# Tuning a helical minibinder against a DUF2059 protein

The target was a DUF2059 domain-containing protein from Flavobacteriaceae. Its binding site was a broad, mostly helical surface that mixed hydrophobic and polar residues.

Target sequence: MLGKCICAVKQTPLITVLNCHWHKELTLIYKIQHMKNLFIAATMLLSVQFVSAQSADFKKDVVNYIKLSGSASQMTTVLEPLLDQMSAEDRTAFNKELQEKLPSLYDKMAESLMKFYTHEDIKKMNEFYNSPVGKKIQETTPKITKDLLQIGQSWGMSELQPIIMKYMQ

Starting minibinder, 71 residues long: NKKEKKKEKKEKFVMQLFPIMFTLIMNHGMNLLIGGAAAGKSEKAKEIVKENMPKAFADMFKMMKEMMKQD

All structures and binding outcomes here were predicted by computer, and none was measured. In each round, a script made replacements in the best design so far, called the template.

## Round 1: M30R

Met30, in the binder's first helix, rested against target Ile144. With M30R, predicted affinity rose, and the variant became the template. Arginine kept that contact and added a hydrogen bond to target Thr141. Its long stem and polar tip probably suited a spot where a greasy side chain neighbored a hydroxyl group.

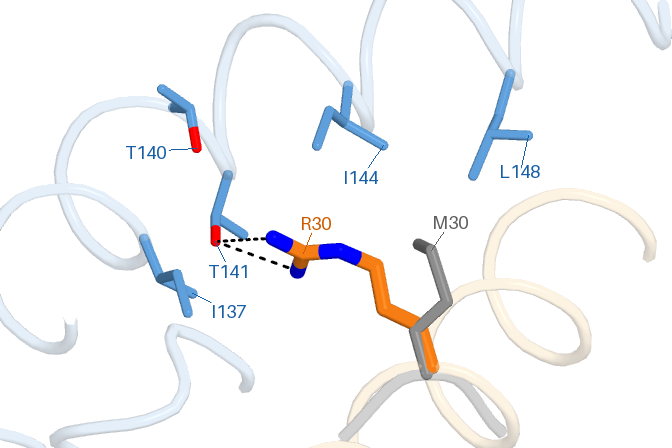
M30R near target Thr141 and Ile144, with the old side chain in gray, the new one in orange and target residues in blue. Only one of the repeated predictions is pictured each time, with dashes for its possible hydrogen bonds; some don't hold up in repeat predictions, and the text doesn't count them.

## Round 2: A45G and K69E

In the binder's second helix, Ala45 grazed target Tyr117, while Lys69 had no lasting partner on the target. Together, A45G and K69E gave a better predicted binder, and both were kept.

Neither position gained a contact, leaving the cause unclear. Elsewhere, binder Glu11 formed a hydrogen bond to target Gln169 and binder Ile20 reached target Leu79, while binder Arg30 lost its hydrogen bond.

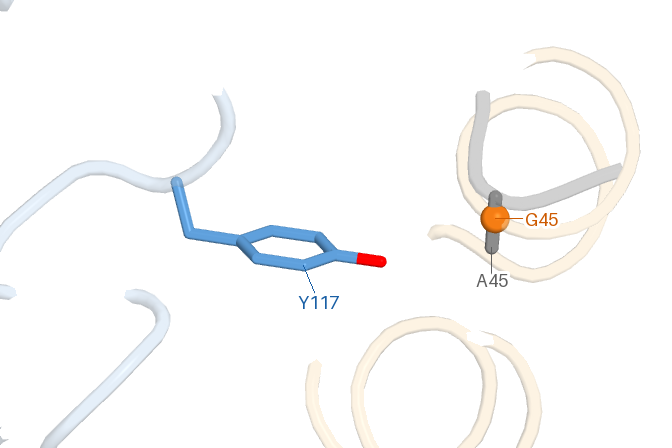
A45G beside target Tyr117.

## Round 3: L17I, I34W and A38F

Binder Leu17 brushed target Leu82, Ile34 lay against target Phe128 and Ile137, and Ala38 met target Met125 and Phe128. Relative to the template, the three replacements were predicted to strongly disfavor complex formation.

Ile17 made no stable contact. The two new rings reached additional target residues, including Val133 and Ser131, but the binder shifted position. They may have been too bulky for its original fit.

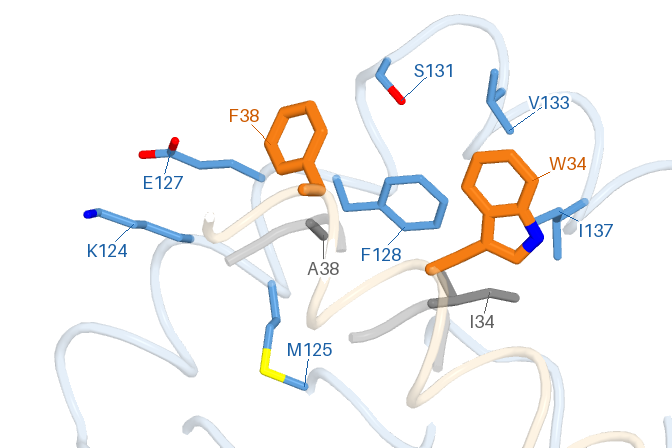
A38F and I34W around target Met125, Phe128, Val133 and Ile137.

## Round 4: E11K and F18L

Binder Glu11 hydrogen-bonded to target Gln169, and Phe18 lay across target Gly152, Trp155, Gly156 and Leu160. In predicted binding, the E11K and F18L variant fell far short of the template.

The binder moved, Lys11 found no partner, and Leu18 only skimmed target Gly156. Glycines leave a shallow patch on a helix, which a flat ring probably covered better than branched leucine, although the charge reversal may also have mattered.

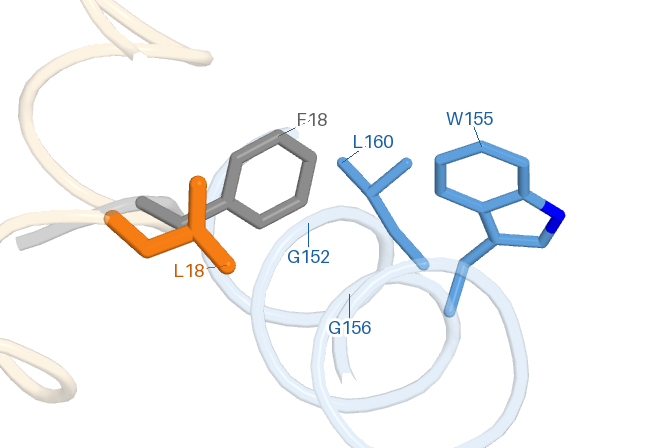
F18L opposite target Gly152, Trp155, Gly156 and Leu160.

## Round 5: E11L, K44L and N52Q

Binder Glu11 still bonded to target Gln169. Lys44 hydrogen-bonded to the backbone of target Phe116, a residue that binder Asn52 touched lightly. With E11L, K44L and N52Q, modelled binding went up, and all three entered the template.

Leu11 nestled against target Gln161, Ile164 and Met165, Leu44 met target Tyr117, and Gln52 stayed peripheral. Binder Arg30 also recovered its hydrogen bond. Burying hydrophobic surface plausibly outweighed the lost polar bonds, which must compete with water, but no replacement was tested alone.

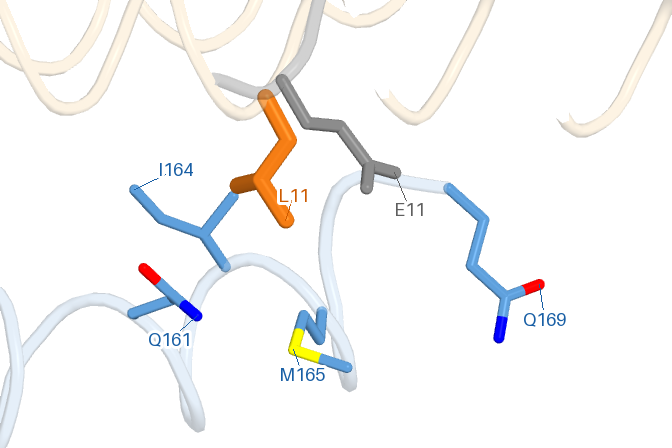
E11L among target Gln161, Ile164, Met165 and Gln169.

## Round 6: Q16R and A38N

Binder Gln16 touched target Leu82 and hydrogen-bonded to target Gln85, while Ala38 sat against target Met125 and Phe128. When the binder carried Q16R and A38N, its predicted affinity fell sharply.

Arg16 made only glancing contacts, and Asn38 lost target Met125. Either the missing hydrogen bond or a polar amide on a hydrophobic patch could have been responsible.

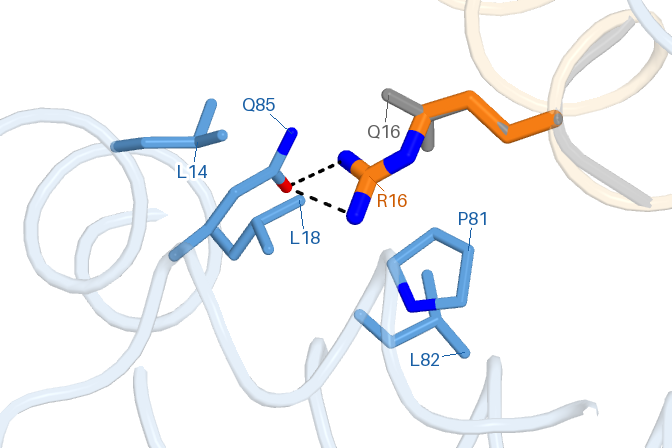
Q16R near target Pro81, Leu82 and Gln85, with the old binder overlaid on the new pose.

## Round 7: G35S and K65R

Binder Gly35 lay just within reach of target Tyr65, Tyr117 and Met125, and Lys65 leaned on target Met168. The prediction for G35S with K65R was a roughly neutral change, so the template stayed.

Ser35 made firmer contact with the same neighbors and hydrogen-bonded to target Tyr65, while Arg65 kept the lysine's contact. However, binder Asn31 lost its backbone bond to that tyrosine, so one bond may simply have replaced another.

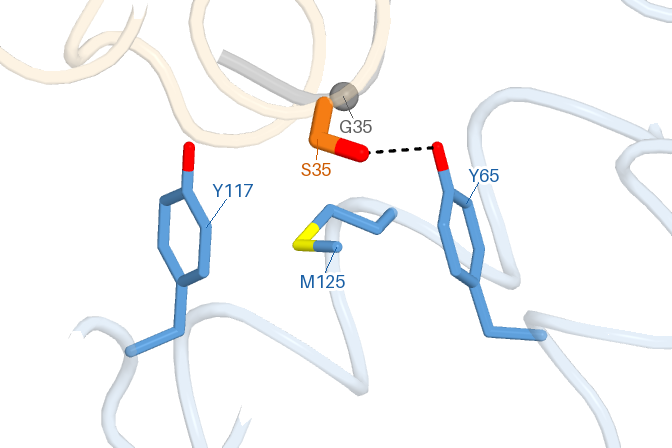
G35S beside target Tyr65, Tyr117 and Met125.

## Round 8: F18Y, G35A and G45A

Binder Phe18 covered the target's glycine patch, while Gly35 and Gly45 had only faint contacts, both including target Tyr117. Compared with the template, F18Y, G35A and G45A seemed to disfavor the modelled complex.

Tyr18 retained the phenylalanine's partners, Ala35 settled on target Met125, and Ala45 had no regular contact. Binder Leu24 also lost target Met75. These modest changes did not clearly explain the decline.

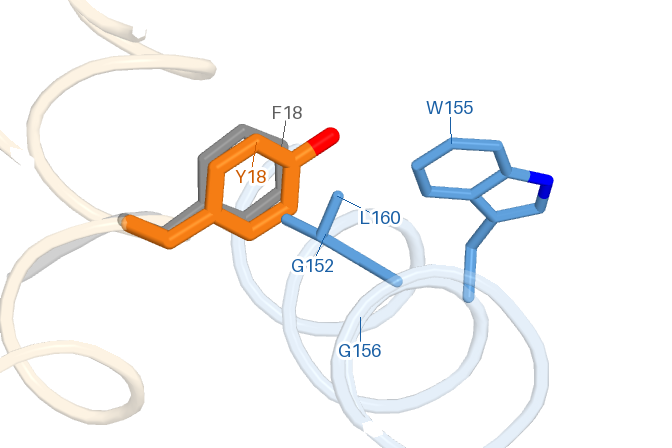
F18Y against target Gly152, Trp155, Gly156 and Leu160.

## Round 9: P19Q

Pro19, within the binder's first helix, sat against target Gly152 and Gln153. The P19Q variant underperformed the template in predicted binding.

Yet glutamine kept those partners, reached target Pro81 and hydrogen-bonded to the backbone of target Leu149. Proline often bends a helix, and that shape may have been worth more than the added contacts.

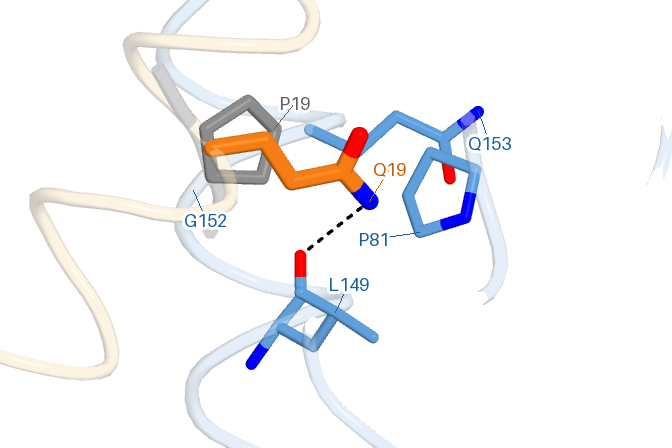
P19Q among target Pro81, Leu149, Gly152 and Gln153.

## Round 10: I20W and F22Y

Binder Ile20 fitted against target Val78, Leu79 and Leu82, and Phe22 against target Leu148, Ile151 and Gly152. With I20W and F22Y, computed binding went down steeply.

Trp20 held only target Leu79, Tyr22 lost target Ile151, and binder Gln16 lost its hydrogen bond. The larger side chains touched less of the target, suggesting that at least one fitted poorly.

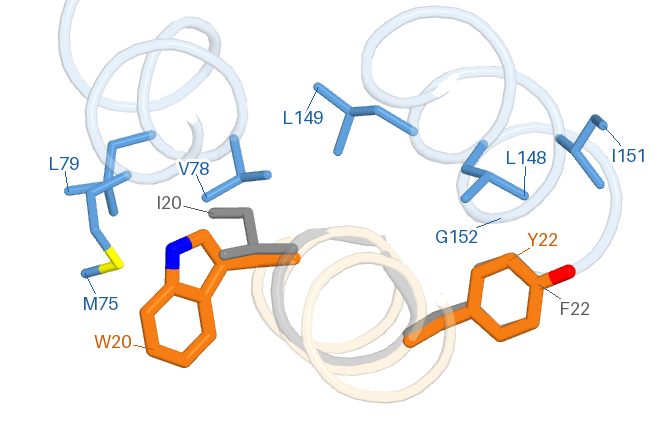
I20W and F22Y with target Val78, Leu79, Leu148 and Ile151.

## Round 11: E51D

Glu51, in the binder's second helix, made marginal contact with target Phe116. With E51D, expected affinity held steady, and the replacement was not kept. The shorter aspartate preserved the charge but lost the contact, which had probably contributed little.

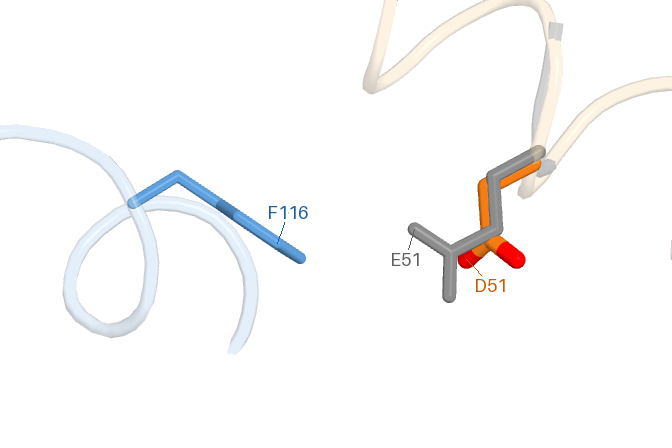
E51D near target Phe116.

## Round 12: F18M

Binder Phe18 spanned target Gly152, Trp155, Gly156 and Leu160. F18M was predicted to make a much worse binder.

Methionine lost target Trp155 and Gly156, and the binder changed position. Because this replacement came alone, it suggested that hydrophobicity was not enough here: the patch seemed to need a broad, rigid ring.

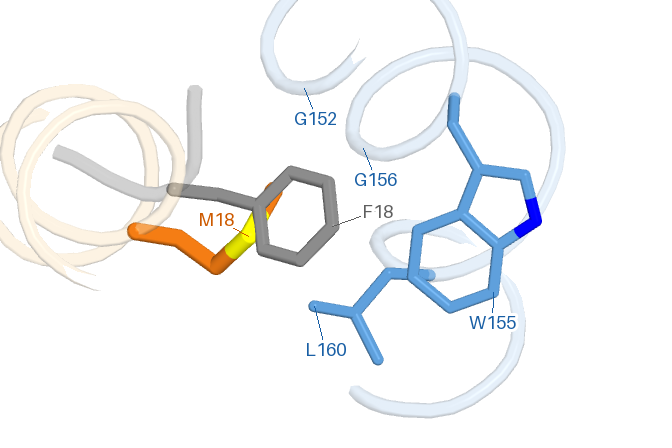
F18M facing target Gly152, Trp155, Gly156 and Leu160.

## Round 13: K7R and N27M

Binder Lys7 grazed target Gln169, and Asn27 hydrogen-bonded to target Gln74 and Thr145. K7R and N27M left predicted complex formation about where it was, and the template stood.

Arg7 bonded to the backbone of target Met165, while Met27 lay against target Gln74, Ile144 and Leu148. These gains may have balanced the loss of the asparagine's bonds and of some packing by binder Phe22, Met26 and Arg30.

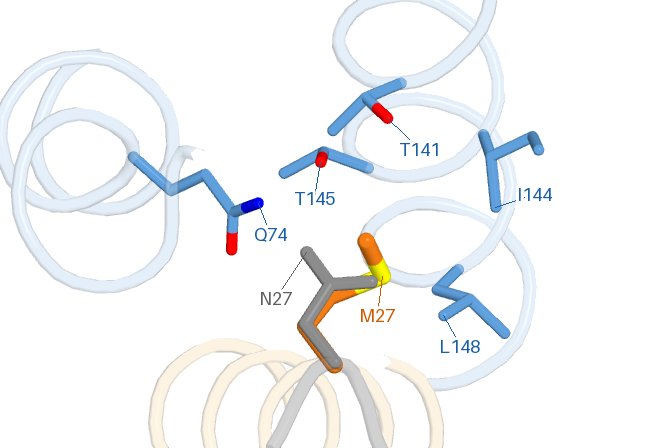
N27M among target Gln74, Ile144, Thr145 and Leu148.

## Round 14: V14A and R30K

Binder Val14 brushed target Ile164, while Arg30 engaged target Thr141 and Ile144. The V14A and R30K variant trailed far behind the template in modelled binding.

Ala14 lost touch with the target. Lys30 kept the hydrogen bond but not the contact with target Ile144. That contact had also vanished in rounds 7 and 13 without a net penalty, so its loss hardly explained so large a drop.

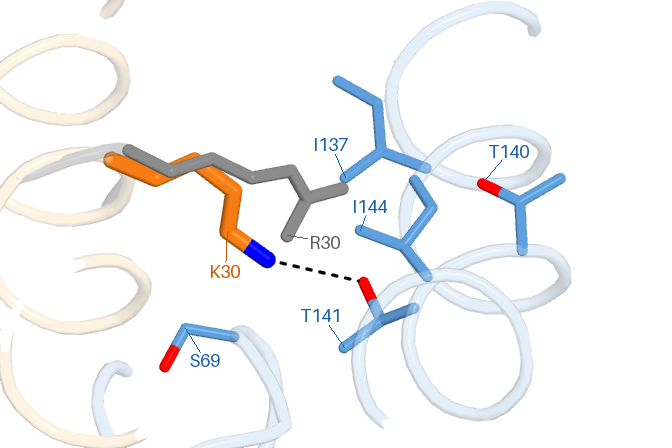
R30K beside target Thr141 and Ile144.

## Round 15: L11I, R30V and L32F

Binder Leu11 touched target Gln161, Ile164 and Met165, Arg30 held target Thr141 and Ile144, and Leu32 skimmed target Leu113 and Tyr117. With all three replaced, predicted binding dropped markedly.

Phe32 gained extensive contact around target Phe116 and Tyr117, but Ile11 lost target Gln161 and Val30 disengaged. Short, nonpolar valine could not supply arginine's reach or hydrogen bond, which was plausibly part of the cost.

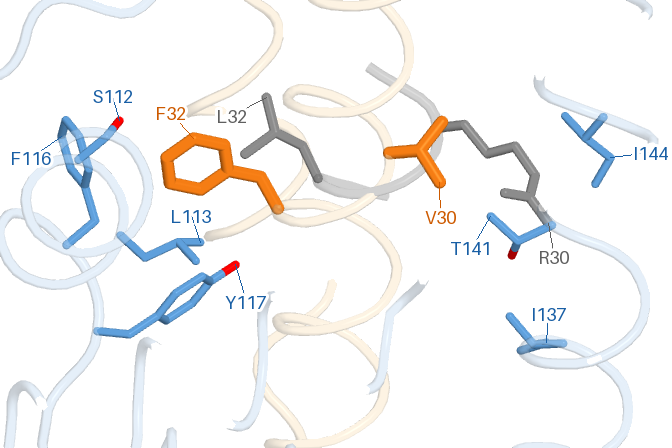
L32F and R30V with target Phe116, Tyr117, Thr141 and Ile144.

## Round 16: L24A, A39N and L44D

Binder Leu24 rested on target Gln74, Met75 and Val78, Ala39 on target Asp121 and Met125, and Leu44 on target Tyr117. Once the binder carried L24A, A39N and L44D, its computed affinity fell a long way.

Asn39 added target Lys124, but Ala24 and Asp44 lost their partners and the binder shifted. Removing leucines from two separate patches probably cost too much hydrophobic contact.

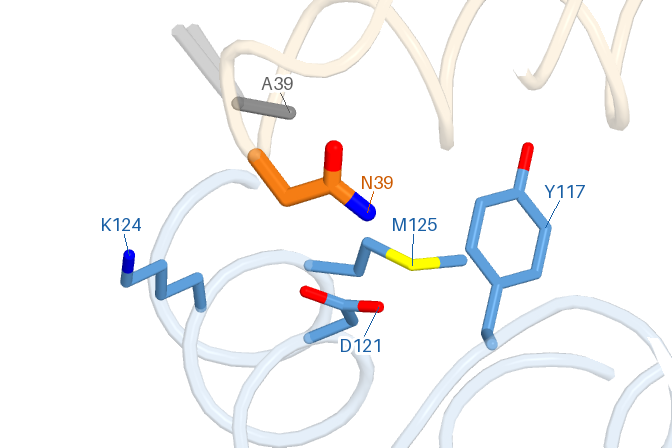
A39N near target Asp121, Lys124 and Met125.

## Round 17: L11M, F22M and R30S

Binder Leu11 sat by target Ile164 and its neighbors, Phe22 covered target Leu148, Ile151 and Gly152, and Arg30 reached target Thr141 and Ile144. The three replacements together yielded a weaker predicted binder.

Met11 preserved the leucine's contacts, whereas Met22 kept only target Gly152 and Ser30 had no stable partner. The latter two therefore looked the likelier causes.

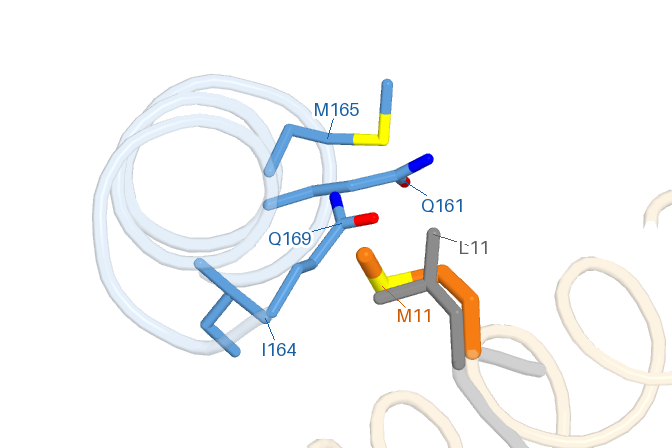
L11M among target Gln161, Ile164 and Met165.

## Round 18: K7T, I48L and Q52N

Binder Ile48 lay against target Phe116 and Tyr117. Lys7 lightly touched target Gln169, as Gln52 did target Ser112 and Phe116. Relative to the template, K7T, I48L and Q52N seemed to leave modelled complex formation unaffected, and they were not adopted.

Thr7 stayed marginal, Asn52 lost contact, and Leu48 kept only target Phe116. Binder Ala39 picked up target Tyr117, perhaps compensating.

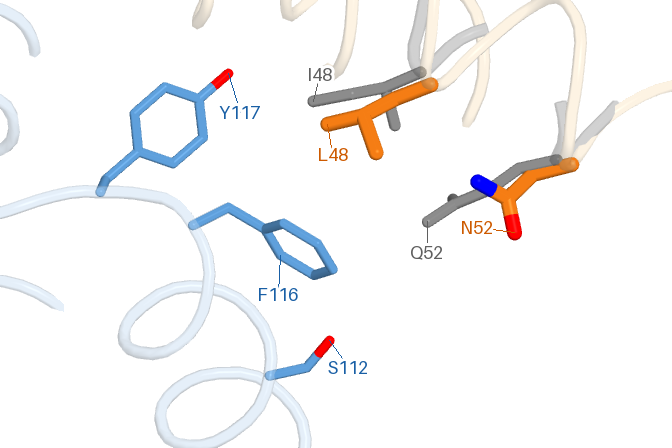
I48L and Q52N beside target Ser112, Phe116 and Tyr117.

## The final design

The best design was the template from round 5, carrying E11L, M30R, K44L, A45G, N52Q and K69E. It was predicted to bind far better than the starting design, and its interface was modelled with confidence.

Final sequence: NKKEKKKEKKLKFVMQLFPIMFTLIMNHGRNLLIGGAAAGKSELGKEIVKEQMPKAFADMFKMMKEMMEQD

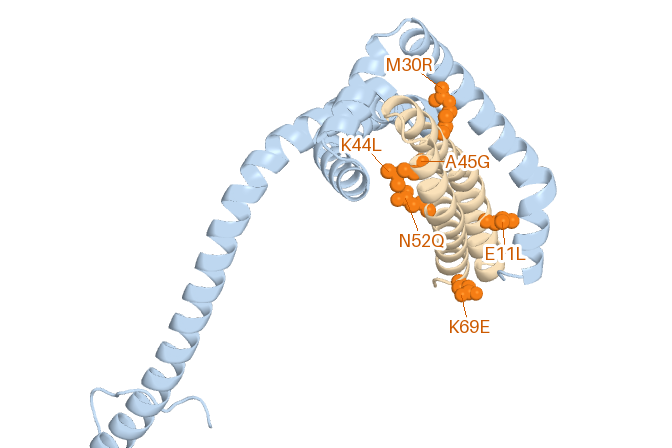
The final complex, with the target in pale blue, the binder in pale orange and side chains that differ from the start as orange spheres.

## What this target wants

The predictions favored a long hydrophobic face on the binder's first helix. The clearest preference was for Phe18 over target Gly152 and Gly156, with Pro19 beside it. Phe22 extended that face, while the aliphatic Ile20 and Leu24 covered the region around target Val78. Leu11 near target Ile164 and Leu44 on target Tyr117 were favored as part of a group.

The preferred binder also placed polar groups where they had partners: Gln16 at target Gln85, and the long Arg30 at target Thr141 and Ile144. Small Ala38 appeared to suit target Met125 and Phe128. Binder positions 7, 27, 48, 51 and 65 tolerated the replacements tried.

The predictions argued against giving up the ring at binder position 18 or trading Pro19 for glutamine. Less directly, since these replacements came in combinations, they discouraged extra bulk at positions 20, 34 and 38 and shorter side chains at 24 and 30. Added contacts often failed to improve predicted binding, so a new one seemed most useful when the existing hydrophobic fit stayed intact.